Designing an antibody against a ToxB-like fungal domain

An arginine on one strand of the target gave the binding site a prominent positive charge, near a loop bearing asparagine, phenylalanine and glutamine. The target was a ToxB-like N-terminal ascomycota domain-containing protein from Colletotrichum scovillei, and the binder was an antibody Fv. Every structure and binding effect described here was computed rather than measured.

Target sequence: MKTSAIIAVAAQAVAVFANCRVQVLDANNFQIGTACIPKDGQGSVSYNGRNYFITATSSCGLGFISTQTHPAGWQLKLLGNC

Starting antibody: VH: DVQLQESGPSLVKPSQTLSLTCSVTGDVDPDEDWSWIRKFPGNRLEYMGYVEYDGDTEYNPSLKSRISITRDTSKNQYYLDLNSVTTEDTATYYCANFNGQYWGQGTLVTVSA VL: DIVLTQSPATLSVTPGNSVSLSCRASQSVGNFLHWYQQKSHESPRLLIKATSTRASGIPSRFSGSGSGTDFTLSINSVETEDFGMYFCQQYDEWPFTFGGGTKLEIK

Predicted starting complex, target first:
């Protein structure tokens, strides 16, 4: 018996989570929110009714967009792929 | 002035699906992410997963093939489905917001033949 | 998964005395650690955020310290309403995990 034949594990090659799960933290490392940000793209986290836009590279390097002000000391922390 | 209330059956038979609802009332940020957390007999807590504002989810890998968390934004309701339960799924189930500021009172679900 | 080991499992104390509760992580979690209190028949209550910041409404007799793998919750001059369970929770890596808890009880 082989279940795992399914093995096709090949799935592994799939890779691919197309997106980066980010945790947004304030200056004291409190959790503000999370979002799933496209690799080589842009997404947002919402907080107090405002969207804050975040870019991700293909390796999940994260940044706030430079054309928007965000609260001082906010940080981005990768939680994984999504 | 934010209140969370879990509802659903308190007894579920093995191999069935456990389905719970979290109803949120009060002045809560509509952009909140909502989590399900359970506490087993013996005081062990497990973070089961959460659903983001836009409906994206993240699940504990230990539950991934069995768990589904969804939301109905228009009702401020959040749902947990746990498939193929066994007696080891007997626990008190809580809904909470993502950062743990608000919790429901918890509902005990017993899985028994 | 990151394992959080809390000690002692049970801590008996006379009100008015001070105590410290330990939480140790199986790998560094930076300062990404919360403490919760759970009294009998109640939901967990967030006490300390990010290792050392008290949550809103938490009395100053509660404080948190540590970093990396070793964390401490301190309660100065324990009051009768402080008895119950205390849990640490890491949010450095998914899945988020909790410690096994410390029961604080009256001596």
């Amino acid at each position: 018996m082989k279940t795992s034949a399914i093995i096709a594990v090949a799935a592994q090659a799939v890779a691919v989570f197309a997106n980066c799960r980010v945790q947004v933290l304030d200056a004291n490392n409190f959790q503000i929110g999370t979002a799933c940000i496209p690799k080589d793209g842009q997404g947002s986290v919402s907080y107090n009714g405002r969207n804050y836009f975040i870019t991700a590279t293909s390796s999940c390097g994260l940044g706030f967009i430079s054309t928007q002000t965000h609260p001082a000391g906010w940080q981005l922390k990768l939680l994984g792929n999504c | 002035d934010v209140q969370l209330q879990e509802s659903g059956p308190s007894l579920v038979k093995p191999s069935q699906t456990l389905s719970l609802t979290c109803s949120v009332t009060g002045d809560v940020d509509p952009d909140e992410d909502w989590s399900w957390i359970r506490k087993f007999p013996g005081n062990r807590l497990e973070y089961m997963g959460y659903v983001e504002y836009d409906g994206d989810t993240e699940y504990n890998p230990s539950l991934k093939s069995r768990i589904s968390i969804t939301r109905d934004t228009s009702k401020n309701q959040y749902y947990l489905d746990l498939n193929s339960v066994t007696t080891e799924d007997t626990a008190t189930y809580y809904c909470a917001n993502f950062n743990g500021q608000y919790w429901g009172q918890g509902t005990l679900v017993t899985v028994s033949a | 998964d990151i394992v959080l080991t809390q000690s002692p499992a049970t801590l008996s104390v006379t009100p008015g005395n001070s105590v410290s509760l330990s939480c140790r992580a199986s790998q560094s979690v930076g300062n990404f650690l919360h403490w919760y209190q759970q009294k009998s028949h109640e939901s967990p209550r967030l006490l300390i955020k990010a290792t050392s910041t008290r949550a809103s409404g938490i009395p100053s007799r509660f404080s948190g310290s540590g970093s990396g793998t070793d964390f401490t919750l301190s309660i100065n001059s324990v009051e009768t309403e402080d008895f119950g369970m205390y849990f640490c929770q890491q949010y450095d890596e998914w899945p988020f995990t909790f410690g096994g808890g410390t029961k604080l009880e009256i001596k």

Residues were numbered sequentially along each chain. At the start, heavy-chain Glu52 and Glu58 formed salt bridges with the target's Arg21, and light-chain Asp92 formed one with its Lys77. Light-chain Asn31, Phe32 and Tyr91 gathered around the target's Asn29. Each step was applied to the incumbent, the best design up to that point.

The first step put lysine in place of heavy-chain Asp31 and serine in place of heavy-chain Asp56. In terms of predicted binding, it was a step backward. Lys31 stayed against the target's Ser46 and added a hydrogen bond to its Asn51, while Ser56 gave up a faint contact with Arg21. These contacts did not explain the loss, and the starting design remained the incumbent.

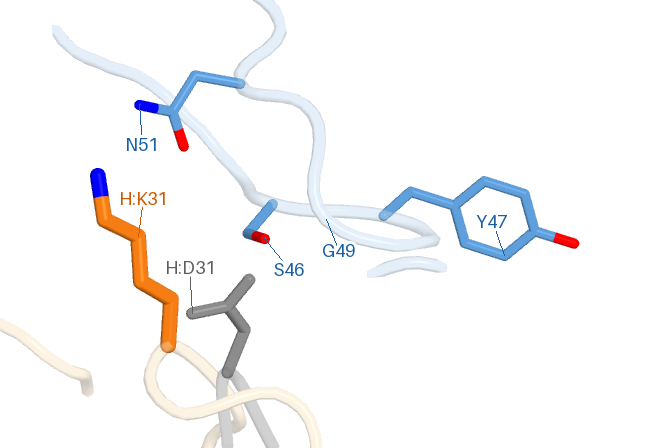
Lysine in place of heavy-chain Asp31 near target Ser46 and Asn51, with the old side chain gray, the new one orange and target residues blue. Each close-up shows one of several predicted models, with close polar atoms joined by dashes; only those that persist from model to model count as bonds in the text.

The second step put asparagine in place of heavy-chain Asp29 and Tyr50, glycine in place of heavy-chain Phe98, and serine in place of light-chain Asn31. The modeling suggested that these greatly loosened binding, and it found no reliable pose. Asp29 had hydrogen-bonded to the target's Asn48 backbone and Asn31 to its Asn29, while Phe98 had covered its Gln31 and Thr34. No single replacement could be blamed.

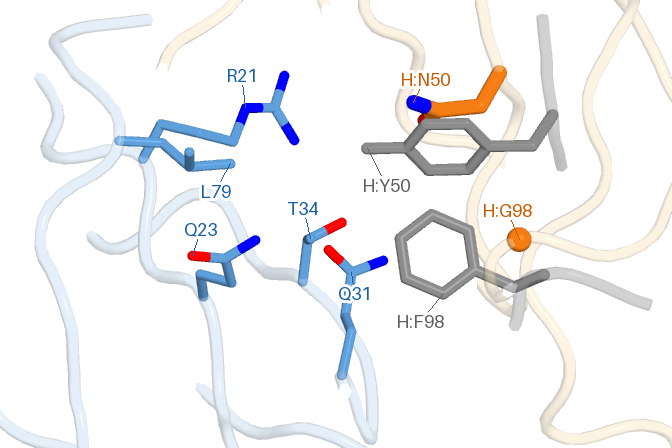
Glycine in place of heavy-chain Phe98 and asparagine in place of heavy-chain Tyr50, near target Arg21, Gln31 and Thr34.

Next came aspartate in place of heavy-chain Glu52 and serine in place of heavy-chain Asp56. Adding these was expected to make binding tighter. The shorter Asp52 kept the salt bridge to the target's Arg21 but let go of Thr34 and Ala35, while heavy-chain Asp33 and Glu58 settled against Thr34 and Arg21, respectively. A shorter acid may have left its neighbors more room, though neither replacement was tested alone. This became the incumbent.

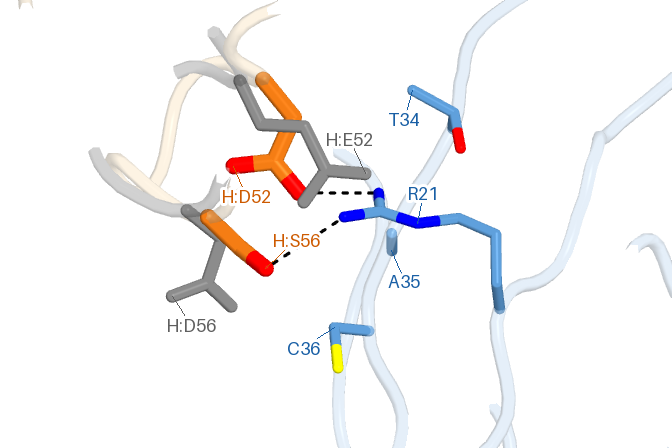
Aspartate in place of heavy-chain Glu52 and serine in place of heavy-chain Asp56, near target Arg21, Thr34 and Cys36.

For the variant with isoleucine in place of heavy-chain Gln101 and serine in place of light-chain Tyr91, predicted binding strength shrank sharply, and the docking was uncertain. Gln101 had rested on the target's Phe30. Tyr91 had lain against its Gln31 and hydrogen-bonded to its Gln23 and Asn29 backbone, and serine was probably too small to span that space.

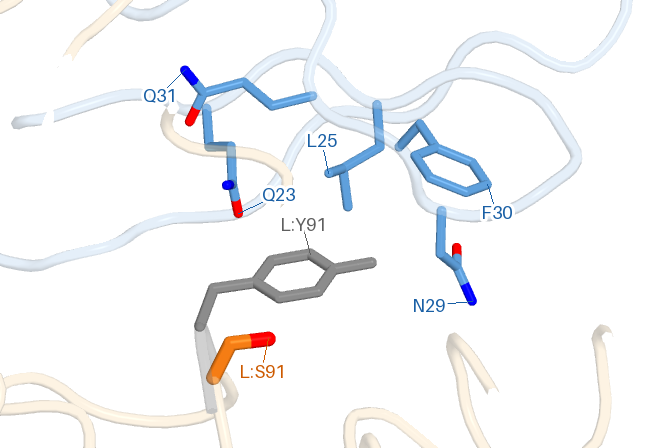
Serine in place of light-chain Tyr91, near target Gln23, Asn29 and Gln31.

Introduced into the incumbent, tyrosine in place of heavy-chain Asp31 and glutamate in place of heavy-chain Asp52 were a large predicted setback. Tyr31 touched the target's Ser46 and Gly49 but lacked the aspartate's hydrogen bond to Ser46. Glu52 regained its contacts with Thr34 and Ala35, while heavy-chain Asp33 no longer nestled against Thr34. New contacts did not guarantee a better design.

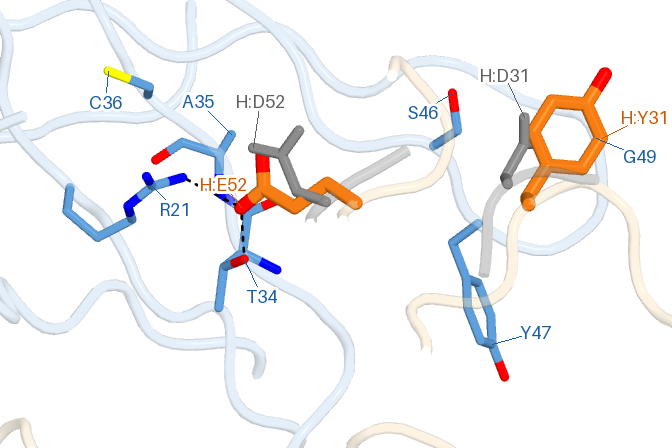
Tyrosine in place of heavy-chain Asp31 and glutamate in place of heavy-chain Asp52, near target Arg21, Thr34 and Ser46.

With histidine in place of heavy-chain Asp31, glutamate in place of heavy-chain Asp52, serine in place of heavy-chain Asp54 and leucine in place of light-chain Phe32, computed binding stayed about level. His31 lay beside the target's Ser46 and Gly49, Glu52 again took Thr34 from heavy-chain Asp33, and position 54 stayed clear of the target. Leu32 met the target's Leu25, Asn29 and Lys77 as phenylalanine had, suggesting that a ring was unnecessary there. The incumbent was kept.

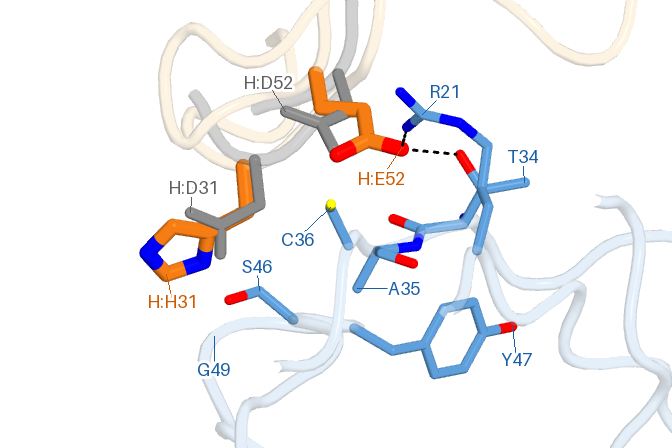
Histidine in place of heavy-chain Asp31 and glutamate in place of heavy-chain Asp52, near target Arg21, Thr34 and Ser46.

The seventh step put glutamate in place of heavy-chain Asp31, isoleucine in place of heavy-chain Glu58, arginine in place of light-chain Asp92 and leucine in place of light-chain Phe96. In terms of predicted binding, it fell far behind the incumbent, with no trustworthy pose. It disturbed contacts with the target's Ser46 and Leu79 and removed acidic partners of its Arg21 and Lys77. Arg92 may also have repelled that lysine.

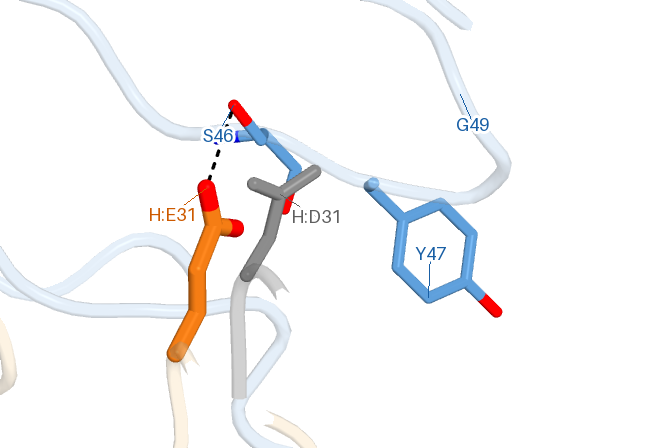
Glutamate in place of heavy-chain Asp31, near target Ser46, Tyr47 and Gly49.

In the light chain, the next step put aspartate in place of Asn31, glycine in place of Asp92 and histidine in place of Phe96. The modeling suggested much looser binding and could not place the antibody with confidence. Asn31 had hydrogen-bonded to the target's Asn29. Glycine could not supply a salt bridge to its Lys77, and polar histidine was probably a poorer neighbor than phenylalanine for its Leu79.

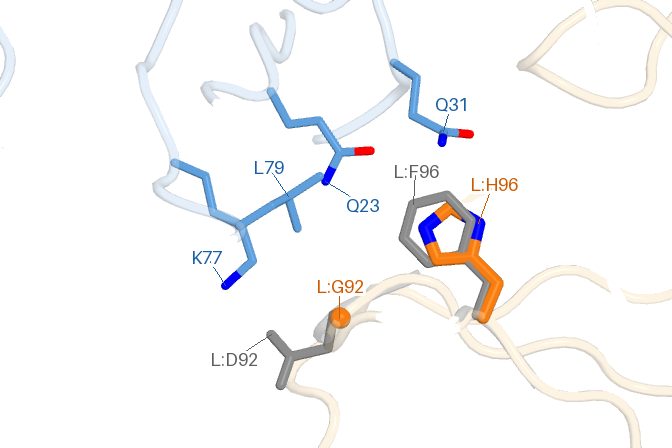
Glycine in place of light-chain Asp92 and histidine in place of light-chain Phe96, overlaid on the earlier pose near target Lys77 and Leu79.

Adding glutamate in place of heavy-chain Asp52, aspartate in place of heavy-chain Ser56, asparagine in place of light-chain Gly30 and leucine in place of light-chain Phe32 was expected to make binding weaker. Glu52 and Asp56 both formed salt bridges with the target's Arg21, Leu32 preserved the old contacts, and Asn30 made no lasting one. Heavy-chain Asp33 loosened against Thr34, and heavy-chain Asn99 lost its hydrogen bond to the target's Gln31 backbone. Crowding more acid around Arg21 apparently did not compensate.

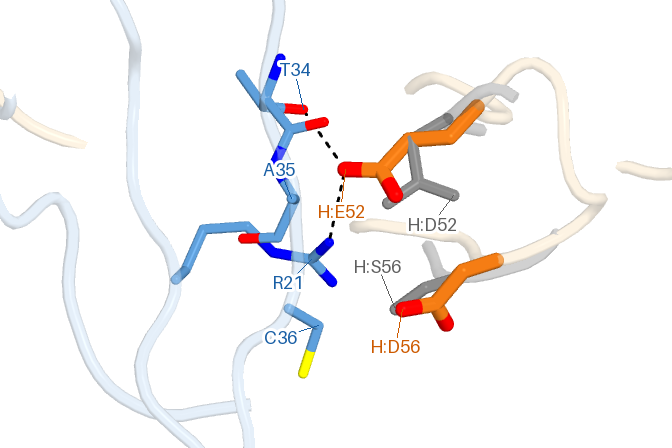
Glutamate in place of heavy-chain Asp52 and aspartate in place of heavy-chain Ser56, near target Arg21, Thr34 and Ala35.

The tenth step put glutamine, phenylalanine and tyrosine in place of heavy-chain Asp33, Ser56 and Gln101, respectively, and leucine in place of light-chain Tyr91. For this variant, computed binding strength shrank greatly, and no dependable complex emerged. Asp33 had held the target's Thr34 backbone, and larger side chains now occupied positions near its Cys36 and Phe30. Leu91 lacked tyrosine's ring and hydroxyl. Any of these could have contributed.

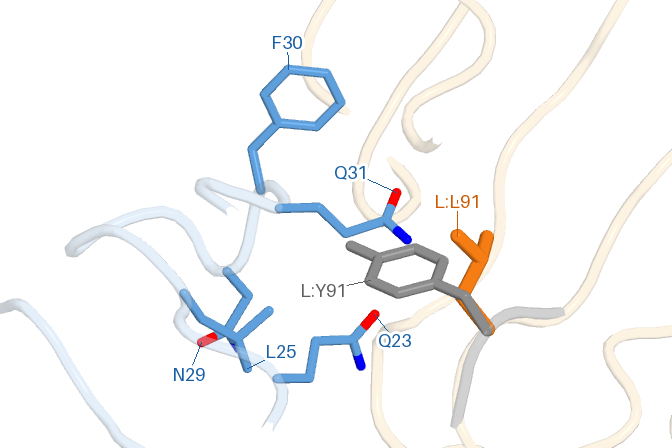
Leucine in place of light-chain Tyr91, overlaid on the earlier pose near target Gln23, Asn29 and Gln31.

Introduced together, asparagine in place of heavy-chain Asp29 and Asp52, arginine in place of heavy-chain Tyr53 and tryptophan in place of light-chain Tyr91 were a severe predicted setback, leaving the pose unresolved. Positions 29 and 53 had made little or no contact. Neutral Asn52, however, could not form a salt bridge with the target's Arg21, and tryptophan may have fitted poorly beside its Asn29 and Gln31.

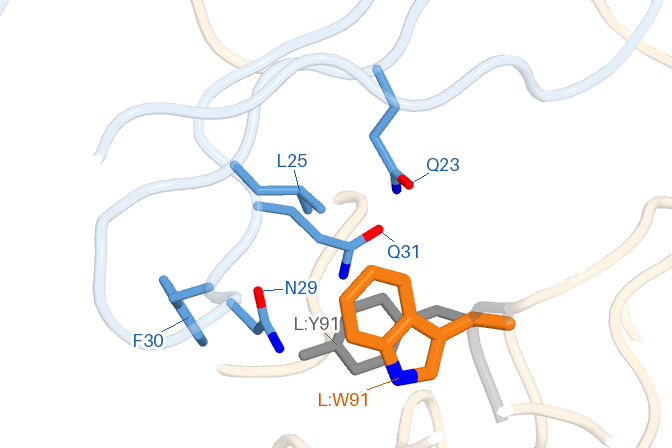
Tryptophan in place of light-chain Tyr91, near target Gln23, Asn29 and Gln31.

With tyrosine in place of heavy-chain Asp29 and histidine in place of light-chain Tyr91, predicted binding fell steeply, again without a credible pose. Asp29 had only grazed the target's Asn48, so suspicion rested more on position 91. Small, aliphatic and other aromatic replacements there had all accompanied large losses, suggesting a need for tyrosine's shape and hydroxyl, although none was tested alone.

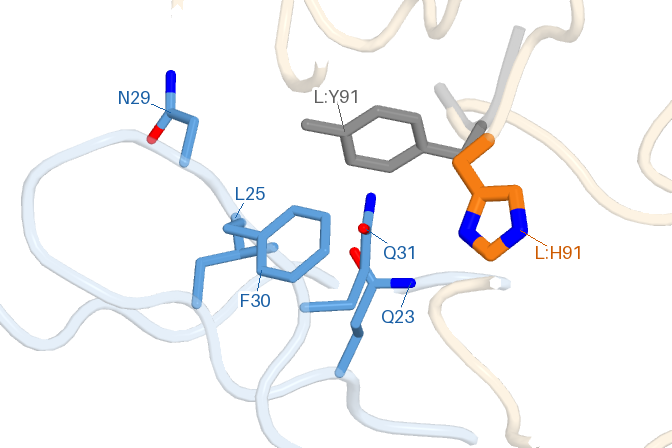
Histidine in place of light-chain Tyr91, near target Gln23, Asn29 and Gln31.

The thirteenth step put lysine in place of heavy-chain Asp31, glycine in place of heavy-chain Tyr53, aspartate in place of light-chain Gly30 and leucine in place of light-chain Phe32. In terms of predicted binding, it was an improvement and became the incumbent. Lys31 still touched the target's Ser46, but the hydrogen bond passed to heavy-chain Asp29. Heavy-chain Asp33 gained one to Thr34, and the light-chain Asp92 backbone gained one to Lys77. Gly53 and Asp30 made no lasting contact and Leu32 kept the old ones, so the benefit may have been indirect.

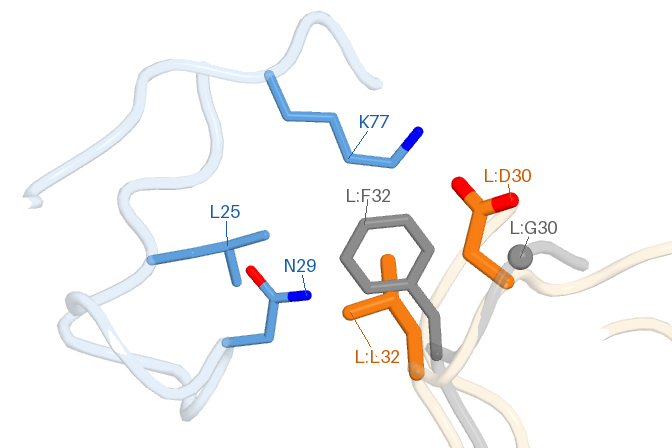
Leucine in place of light-chain Phe32 and aspartate in place of light-chain Gly30, near target Leu25, Asn29 and Lys77.

Next came tyrosine in place of heavy-chain Ser56, aspartate in place of heavy-chain Asn99 and aspartate in place of light-chain Leu32. The modeled complex suggested that these loosened binding greatly. Tyr56 leaned on the target's Cys36, and Asp99 left its Phe30. Asp32 gained a salt bridge to Lys77 and a hydrogen bond to Asn29, but it abandoned Leu25, and light-chain Asn31 lost hold of Asn29. The polar gains probably could not repay the lost hydrophobic cover.

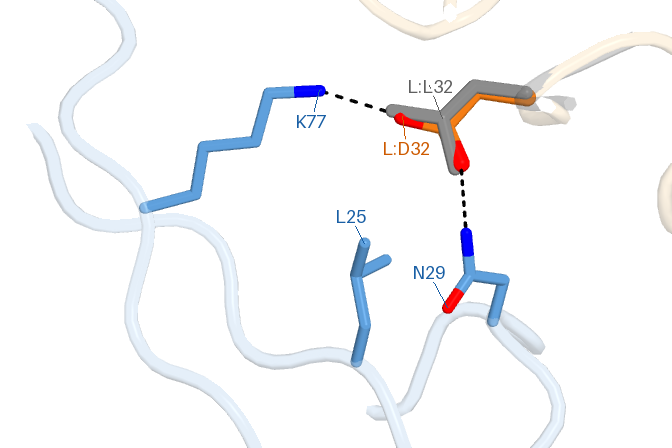
Aspartate in place of light-chain Leu32, near target Leu25, Asn29 and Lys77.

Adding arginine in place of heavy-chain Trp34, glycine in place of heavy-chain Phe98 and isoleucine in place of light-chain Thr53 was expected to make binding tighter. Ile53 made a new contact with the target's Asn28, and heavy-chain Asp29 drew closer to its Ser46 and Tyr47. Position 34 stayed off the target, and Gly98 surrendered most of the ring's contacts with Gln31, Gly33 and Thr34. The credit could not be divided, but Phe98 was evidently dispensable in this setting. All these replacements were retained.

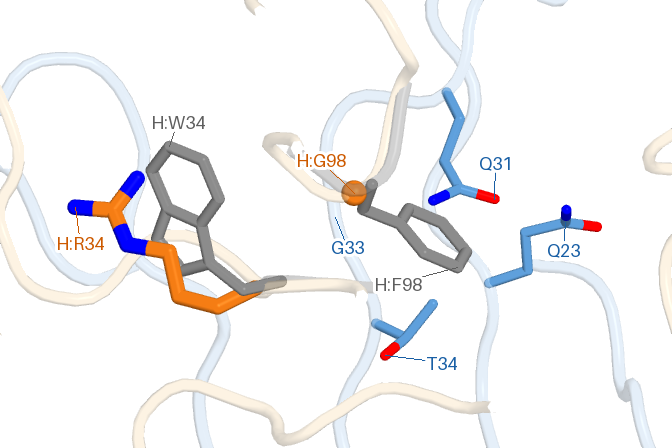
Glycine in place of heavy-chain Phe98 and arginine in place of heavy-chain Trp34, near target Gln31, Gly33 and Thr34.

That design was the best overall, with a confidently modeled interface and far better predicted binding than the start. It carried heavy-chain Lys31, Arg34, Asp52, Gly53, Ser56 and Gly98, and light-chain Asp30, Leu32 and Ile53.

Final antibody: VH: DVQLQESGPSLVKPSQTLSLTCSVTGDVDPKEDRSWIRKFPGNRLEYMGYVDGDGSTEYNPSLKSRISITRDTSKNQYYLDLNSVTTEDTATYYCANGNGQYWGQGTLVTVSA VL: DIVLTQSPATLSVTPGNSVSLSCRASQSVDNLLHWYQQKSHESPRLLIKATSIRASGIPSRFSGSGSGTDFTLSINSVETEDFGMYFCQQYDEWPFTFGGGTKLEIK

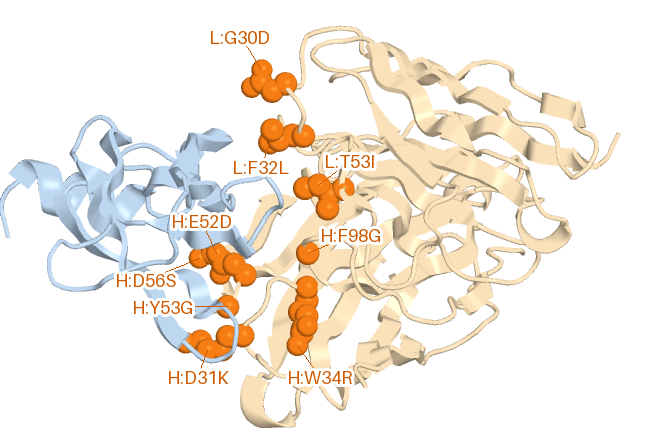
The whole final complex, with the target pale blue, the binder pale orange and side chains that differ from the start as orange spheres.

The predictions favored acids facing the target's positive charges: heavy-chain Asp52 and Glu58 for Arg21, and light-chain Asp92 for Lys77. They also favored short hydrogen-bonding side chains, with heavy-chain Asp33 at the target's Thr34, heavy-chain Asp29 along its Ser46 to Gly49, heavy-chain Asn99 at its Gln31 and light-chain Asn31 at its Asn29. In the light chain, they favored tyrosine at 91 and hydrophobic residues at 32, 53 and 96, facing the target's Leu25, Asn28 and Leu79, respectively. Because replacements always came in groups, these preferences remained inferences. The changes to avoid, by the same predictions, were replacing light-chain Tyr91, removing the established salt bridges, crowding Arg21 with extra acid, and putting a charge against Leu25.